# Shaping a helical minibinder against a DUF3293 protein

The target, a DUF3293 domain-containing protein from Idiomarina: MDKQLMQAYQATNYVIDTQPPVTVRIGQSARALLKSATAIRSLSIITGYNPRSHRVSDAVNAAAHQRLRTAIHAVPGADIMATSVAQDPNQQWPDERGFLVANLSMEALSVLARGFDQHAVVWMPAPEFIAEVVVVDSSIA

The starting binder, 85 residues long: MKFEELEELFDFAIEEAKGNEKGQIGVIKIFFYIALKIYPSDRDLGDKIITFIWAGIIEADIDEKEKKKLKKKLHKKLKKVLKKQ

Backbone model:
């Protein structure tokens, strides 16, 4: 992964639309999002915004956001827990809406992200749920 | 064949099968099978087809019980193919 791109992910605030909002950052545990006792094997954050890291219109992003939500509902066992907003603290990149999803496998997550032309996802596996960037758009592949 | 052409063909076939639940299920299965055959040679195209099929299952005029069965069956087949990558 490009050093500058990784730094951008590490700087990003992933604001989860819970009450109150919870901010997730790369390298931090997301266990605060786990309120009670359902066996959750993973959390992930995924977006359909700005495919291939090119800014597109609000209308195009909104349509992709809804199509991503619909596609996630087709994945057995996956549960959309909340919406998310990826925020650039330097305000050099617009907010990107996405979803916090429980129990997507890495395989399904990769299919979804690659299908929406996304370079990476945020992956937070049990038991620590530490947020990490996973590149799904590998130049090797 | 390009993704846009496959998506247009899927939409056309689903519309042609409007009012025919078994026909819509058949179209979904055919396109899903196409994606599985494409995966060894073109992972990107396979992923794109799968994502529009997933959305298509939810949007199709198919009974919810049948959608649930279809989602489960197709997920199982997809998992096997991705495991062999």
């Amino acid at each position: 992964m490009d050093k500058q791109l990784m730094q951008a992910y590490q700087a990003t605030n992933y604001v989860i639309d819970t009450q109150p909002p919870v901010t997730v950052r790369i390298g931090q545990s997301a266990r605060a999002l786990l309120k009670s006792a359902t066996a959750i094997r993973s959390l992930s954050i995924i977006t359909g915004y700005n495919p291939r890291s090119h800014r597109v219109s609000d209308a195009v992003n909104a349509a992709a956001h809804q199509r991503l939500r619909t596609a996630i509902h087709a994945v057995p066992g996956a549960d959309i827990m909340a919406t998310s907003v990826a925020q650039d603290p330097n305000q050099q990149w617009p907010d990107e809406r996405g979803f916090l999803v429980a129990n997507l496998s890495m395989e399904a997550l990769s299919v979804l992200a690659r299908g929406f032309d996304q370079h990476a996802v945020v992956w937070m596996p049990a038991p620590e749920f530490i947020a990490e960037v996973v590149v799904v758009d590998s130049s090797i592949a | 064949m390009k993704f846009e052409e496959l998506e247009e063909l899927f939409d056309f076939a689903i519309e042609e099968a409007k009012g025919n639940e078994k026909g819509q299920i058949g179209v979904i299965k055919i396109f899903f099978y196409i994606a599985l055959k494409i995966y060894p040679s073109d992972r990107d195209l396979g992923d794109k087809i799968i994502t529009f099929i997933w959305a298509g299952i939810i949007e199709a005029d198919i009974d919810e019980k049948e959608k649930k069965k279809l989602k489960k069956k197709l997920h199982k087949k997809l998992k096997k193919v991705l495991k062999k990558q």

The site is a largely nonpolar patch formed by two target helices, one carrying T70, A71, H73 and A74, the other V111, L112, G115 and F116. The target's R114 and D117 put opposite charges at one edge. The binder lays its third helix across this patch, with its fourth alongside.

Nothing here has been measured: every structure and outcome comes from a predictive model. Each variant is compared with the template, the best design up to that point.

## I50→L

What happens when I50, which rests against the target's V111, becomes its isomer leucine? The variant is predicted to bind much more weakly, and the model cannot place it reliably. Isoleucine branches closer to the backbone than leucine, so shape may matter here as well as hydrophobicity. The starting design remains the template.

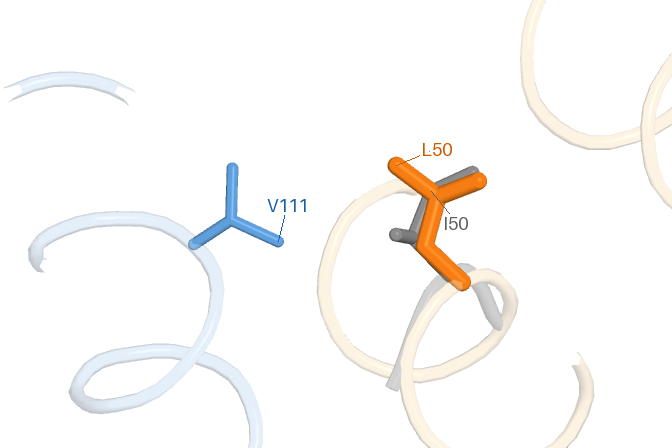
I50→L beside target V111, overlaid on the earlier pose, with the old side chain gray, the new one orange and target residues blue. These views use one predicted model apiece and draw its polar contacts as dashes; the description keeps to bonds found in a majority of the models.

## D44→L, K48→P and E59→D

How does the binder respond to these three mutations in its third helix? It ranks far lower, with no dependable pose, and the template stands. The mutations remove the salt bridges from D44 to target R114 and from K48 to target D117, and shorten the side chain touching target T70. Proline also disrupts helical hydrogen bonding, though the blame cannot be apportioned.

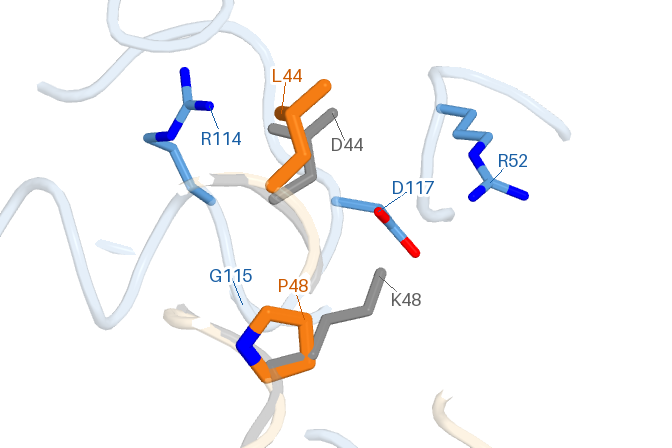
K48→P and D44→L overlaid on the earlier pose, near target R52, R114, G115 and D117.

## D44→K, T51→V and I58→M

What comes of reversing one charge and exchanging two packing residues? The calculation favors this variant, which becomes the template. Position 44 trades its salt bridge to target R114 for bridges to D117 and D137. V51 keeps threonine's contacts with target V111, L112 and F116, though not G115, and replaces a hydroxyl with a methyl, which plausibly suits those nonpolar neighbors. M58 meets target T70, H73 and A74 as isoleucine did, while E59 slips from T70. The gain belongs to the three mutations together.

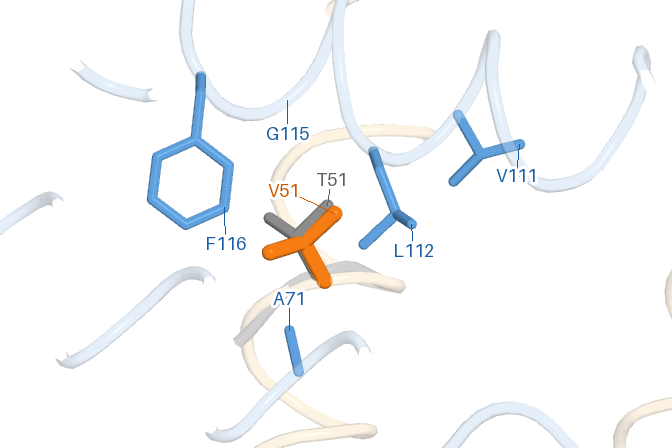
T51→V among target A71, V111, L112, G115 and F116.

## M58→L

How does leucine compare with the new methionine? It makes a far poorer predicted binder, without a reliable pose, so M58 stays. Both methionine and isoleucine lie against target T70, H73 and A74. Leucine's forked tip may fit that surface less well, but the contacts do not establish why.

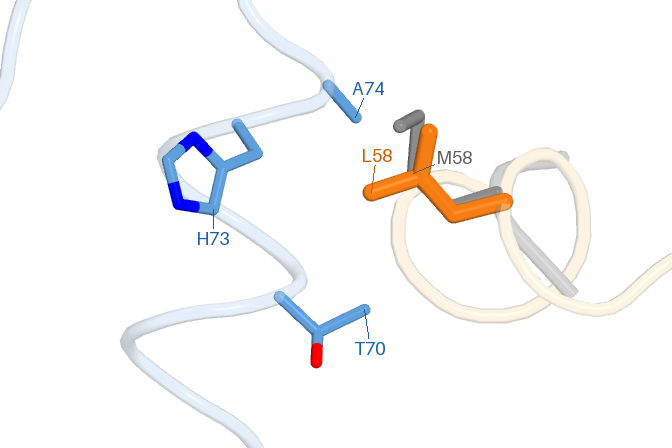
M58→L beside target T70, H73 and A74.

## K48→F

What if an aromatic ring replaces the lysine at 48? The calculation strongly disfavors it and finds no convincing arrangement, so the template keeps K48. Lysine lays its chain over target G115 and pairs its charge with D117. Phenylalanine cannot make that pair, a likely reason for the drop.

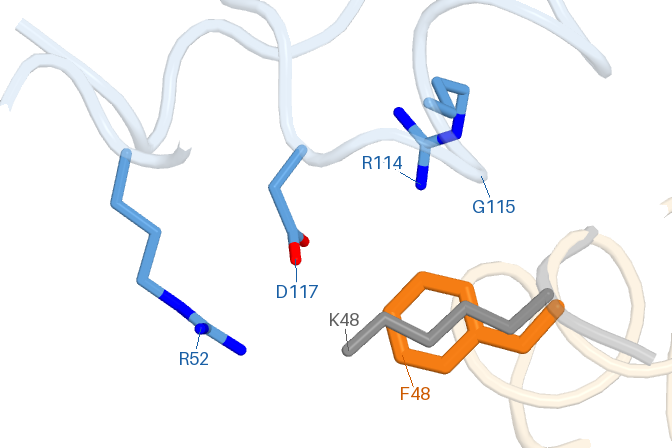
K48→F overlaid on the earlier pose, near target R52, R114, G115 and D117.

## K44→E, V51→I and E59→I

Where does an acid at 44, joined by two isoleucines, leave the design? It ranks far lower, its pose is uncertain, and the template is unchanged. Glutamate could be repelled by target D117 and D137, the partners of K44. However, I51 also adds bulk by target V111, L112 and F116, and I59 alters a residue that only grazes T70, so the cause is unresolved.

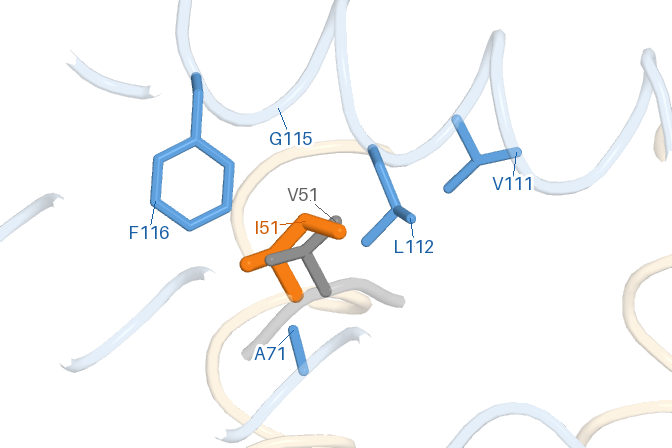
V51→I among target A71, V111, L112, G115 and F116.

## R43→K and D47→E

What do two mutations that preserve charge do? Predicted binding is much weaker, and neither is kept. K43 sits near the like charge of target R114, as arginine did. E47 retains aspartate's salt bridge to R114 and its contact with V111. The binder's I50 does lose touch with target V111, but such similar contacts hardly explain so large a fall.

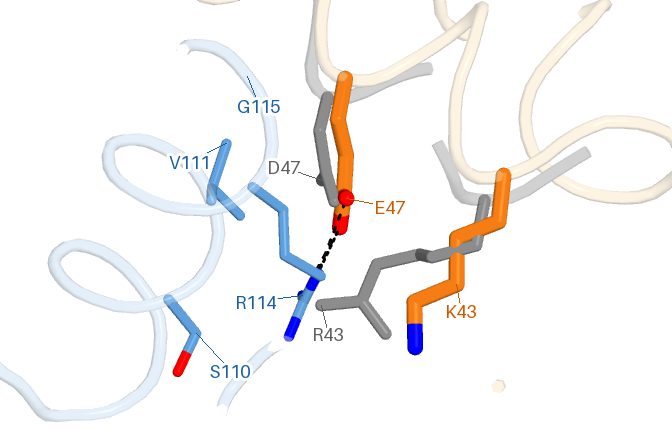
D47→E and R43→K near target S110, V111, R114 and G115.

## K79→M

What about methionine at a fourth-helix position with no lasting target contact? This variant is predicted to bind much more tightly and becomes the template. M79 settles against target E107, where lysine found no steady hold despite its opposite charge. An uncharged, flexible chain probably covers the nonpolar stem of that glutamate better, widening the interface. Here a single mutation earns the credit.

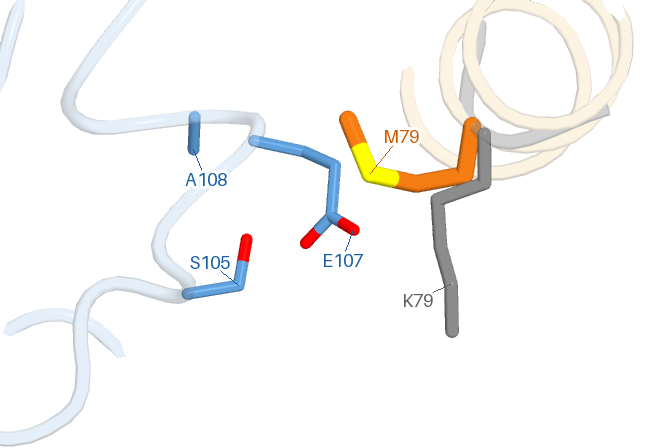
K79→M beside target S105, E107 and A108.

## K44→L, D47→Q and H75→I

How does the interface fare with two charges neutralized and a histidine replaced? The variant ranks far below the template, cannot be docked with confidence, and is dropped. L44 cannot form salt bridges to target D117 and D137, nor Q47 to R114, and I75 replaces the ring lying on target P76. Losing the charge pairs together is a plausible cause, though not an isolated one.

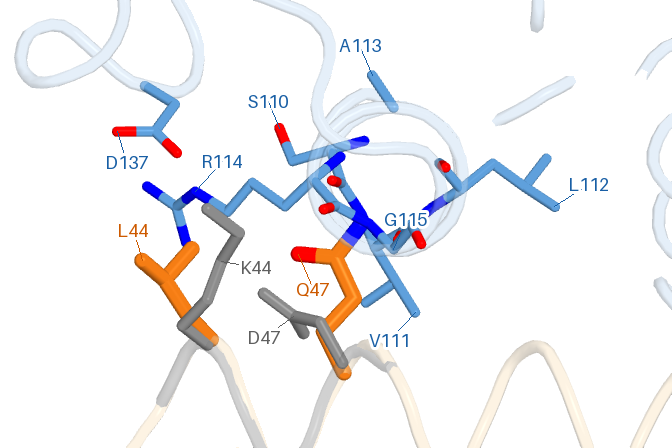
D47→Q and K44→L overlaid on the earlier pose, near target V111, R114, G115 and D137.

## K48→W and W54→Y

What follows when tryptophan arrives at 48 and leaves 54? The result is a poorer predicted binder, so the template holds. W48 still covers target G115, but offers D117 a hydrogen bond in place of a salt bridge. The smaller Y54 keeps target A71, A74 and V75 while losing V111 and L112. The binder's D47 also loses V111, as R43 gains contact with target R114. Either mutation could carry the cost.

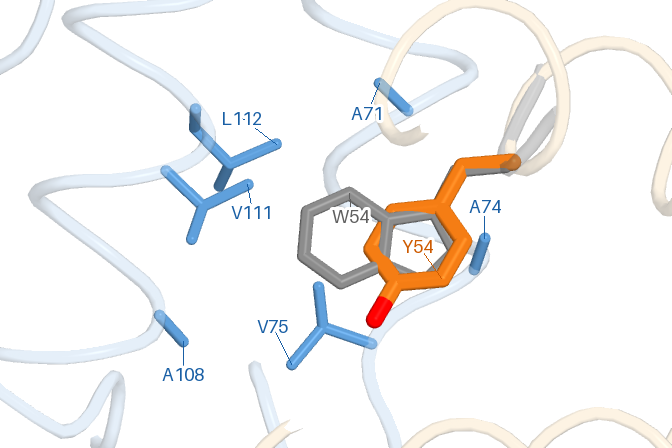
W54→Y among target A71, A74, V75, A108, V111 and L112.

## A55→I, E59→V and L82→M

What is the effect of three nonpolar replacements around the rim? The ranking is essentially unchanged, and none is adopted. Where alanine only brushed target T70 and A71, I55 presses on both and on R67, and the binder's E7 gains a salt bridge to R67. V59 remains marginal at target T70, and M82 copies leucine's contacts with E107 and V111. Added contacts need not improve a prediction.

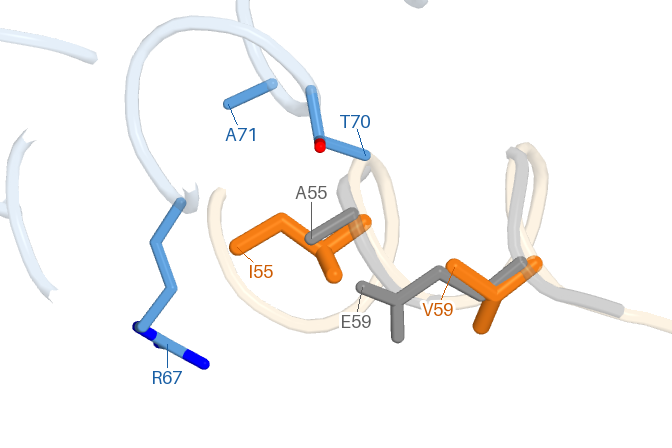
A55→I and E59→V near target R67, T70 and A71.

## F3→L and A55→V

And valine at 55, paired with leucine in the first helix? This variant ranks higher and becomes the template. V55 rests against target T70 and A71, and the bridge from binder E7 to target R67 appears again. Meanwhile the binder's V51 and W54 lose target V111, and W54 also loses V75. Filling the space at 55 may help, but isoleucine did that in a variant with no gain. Position 3 has no steady target contact with either residue, yet could act through the fold.

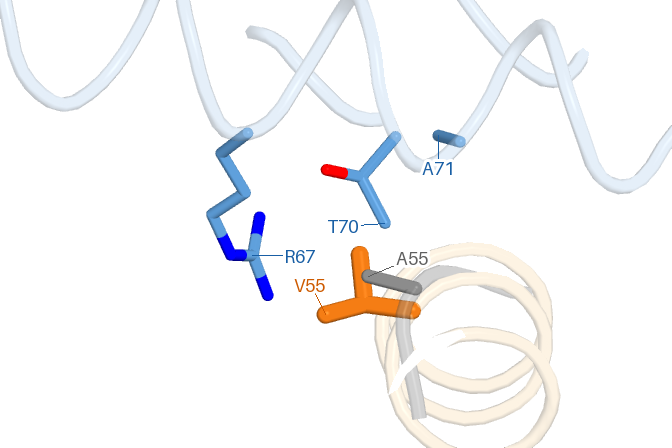
A55→V beside target R67, T70 and A71.

## R43→K, D47→E and W54→L

How do K43 and E47 behave on this template, with leucine at 54? The calculation finds little difference, and the template stays. E47 preserves the bridge to target R114, K43 now touches that arginine, and L54 meets target A71 and A74 as tryptophan did. The binder's K44 adds a hydrogen bond to the R114 backbone, despite their like charges, and L82 reaches target V111. The same pair ranked far lower earlier, so its effect seems to depend on the surrounding sequence.

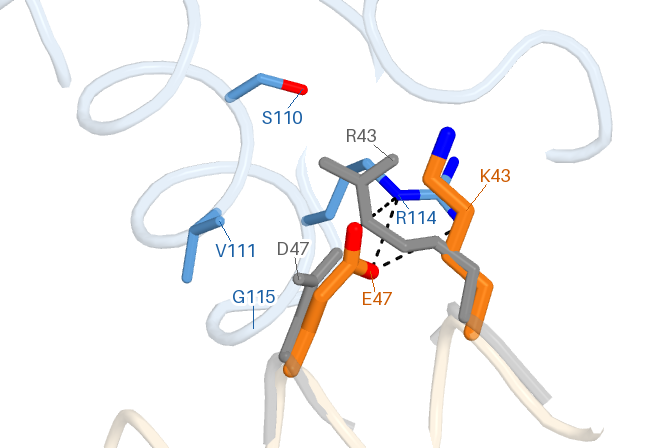
D47→E and R43→K near target S110, V111, R114 and G115.

## R43→D, K71→V and M79→F

What does a charge reversal at 43 bring alongside two fourth-helix mutations? Predicted binding is about the same, and the mutations are set aside. D43 turns a like-charge encounter with target R114 into a salt bridge, and F79 adds target V111 to methionine's E107 and A108. V71 keeps target A74 but loses lysine's hydrogen bond to the H73 backbone. The binder's W54 and L82 also lose target A71 and E107, respectively. Gains and losses may cancel.

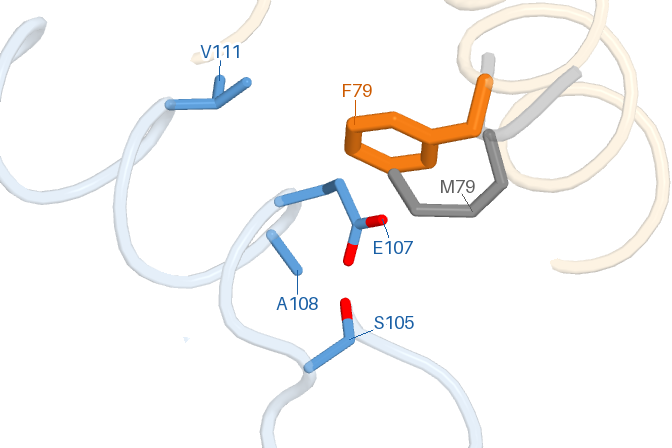
M79→F among target S105, E107, A108 and V111.

## E7→Y, D47→F and K83→E

What happens when two acids turn aromatic and a lysine turns acidic? The variant is heavily disfavored by the calculation, lacks a trustworthy pose, and is discarded. E7 and D47 had formed salt bridges with target R67 and R114, which neither ring can reproduce. E83 also puts a negative charge near target E107. Any of these could contribute.

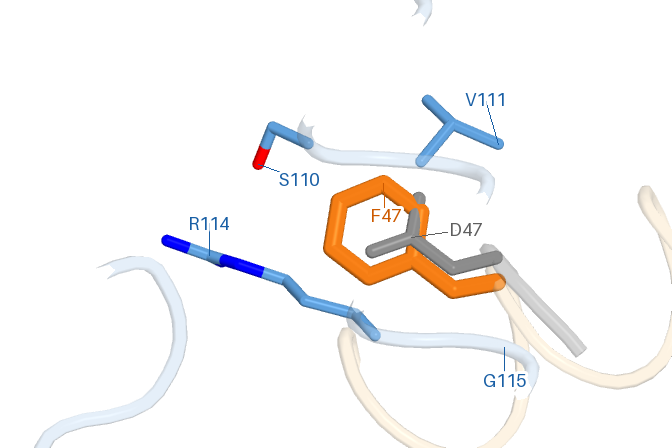
D47→F near target S110, V111, R114 and G115.

## Y39→F, K44→Y and V51→I

How does isoleucine at 51 fare with these aromatic mutations? The variant ranks level with the template, which is retained. F39 gives up tyrosine's faint contact with target V111, and Y44 exchanges the bridges to D117 and D137 for a hydrogen bond to target R52. I51 adds target V111 and G115 to valine's L112 and F116. The binder's W54 regains target V75 and V111, K48 bonds to the G115 backbone, and D47 loses V111. K44's bridges thus appear dispensable here, perhaps because packing compensates.

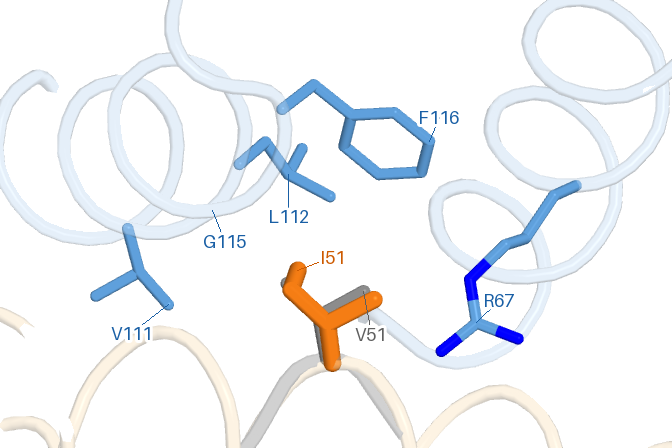
V51→I with target R67, V111, L112, G115 and F116.

## W54→L and M58→I

What if leucine replaces the tryptophan and position 58 returns to isoleucine? The calculation has no clear preference, so W54 and M58 remain. L54 still covers target A71 and A74, I58 still covers T70, H73 and A74, and the binder's K71 gains target P76. On this template, smaller nonpolar side chains seem sufficient for that shallow surface.

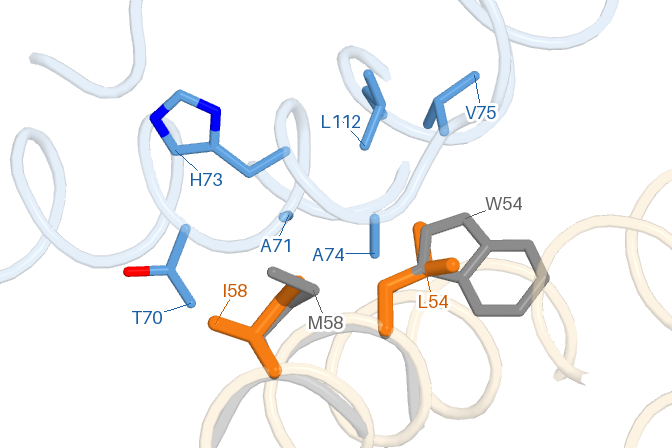
W54→L and M58→I with target T70, A71, H73, A74, V75 and L112.

## V51→S

How does a small polar residue do at 51? It is predicted to bind more weakly, and valine stays. S51 hydrogen-bonds to the backbone of target V111 and touches G115 and F116, but loses L112, which threonine, valine and isoleucine all reach. Elsewhere, binder V55 gains target R67 and L82 loses E107. The new bond apparently does not repay the lost nonpolar packing.

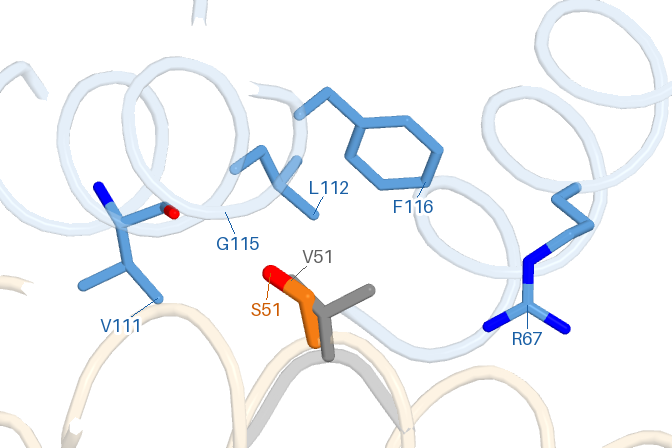
V51→S with target R67, V111, L112, G115 and F116.

## E7→T, R43→L and K48→V

What results from replacing three charged residues with neutral ones? The variant is a much poorer predicted binder, sits in a different pose, and is not kept. T7 loses the bridge to target R67, and L43 has no steady partner. V48 lands on target E107 and A108, away from lysine's G115 and D117. The lost salt bridges may have helped hold the helix in register.

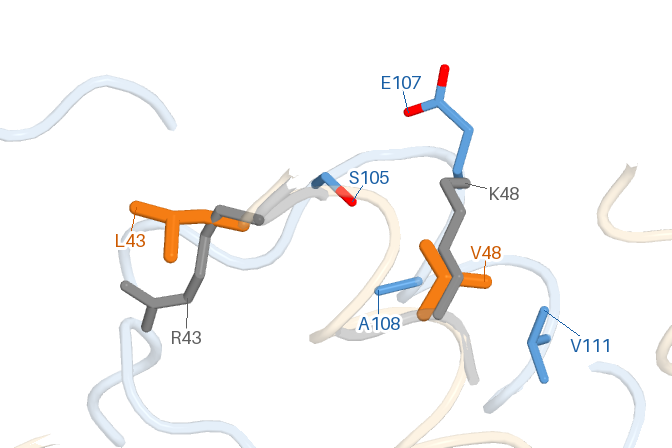
K48→V and R43→L near target S105, E107, A108 and V111, with the old binder overlaid on the new pose.

## The resulting design

The best design carries F3→L, D44→K, T51→V, A55→V, I58→M and K79→M. It ranks far above the start, and its interface is predicted with confidence.

Its sequence: MKLEELEELFDFAIEEAKGNEKGQIGVIKIFFYIALKIYPSDRKLGDKIIVFIWVGIMEADIDEKEKKKLKKKLHKKLMKVLKKQ

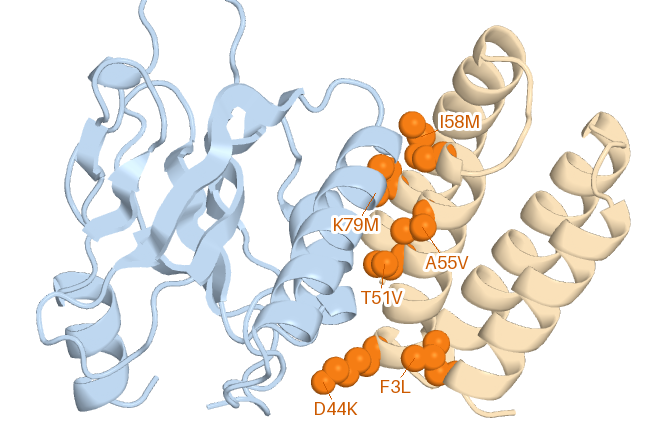
The whole final complex, target pale blue and binder pale orange, with side chains that differ from the start as orange spheres.

## What this target wants

The predictions favor a nonpolar stripe along the binder's third helix. It has isoleucine at 50 against target V111, valine or possibly isoleucine at 51 against L112 and F116, tryptophan or leucine at 54 over A71 and A74, and methionine or isoleucine at 58 over T70, H73 and A74. Valine at 55 belongs to the best design, though its own contribution is unproven. On the fourth helix, methionine at 79 against target E107 and A108 gives the clearest single gain, and phenylalanine appears tolerable there.

Around that stripe, the calculation favors lysine at 48 for target D117 and an acid at 47 for R114, since every variant that gives up either charge ranks lower. The bridges from binder K44 to target D117 and D137, and from E7 to R67, are less clearly required.

The predictions argue against leucine at 50 or 58, serine at 51, and removing several salt bridges at once. Even mutations that preserve size or charge can rank far lower, so each needs judging in the sequence that will carry it.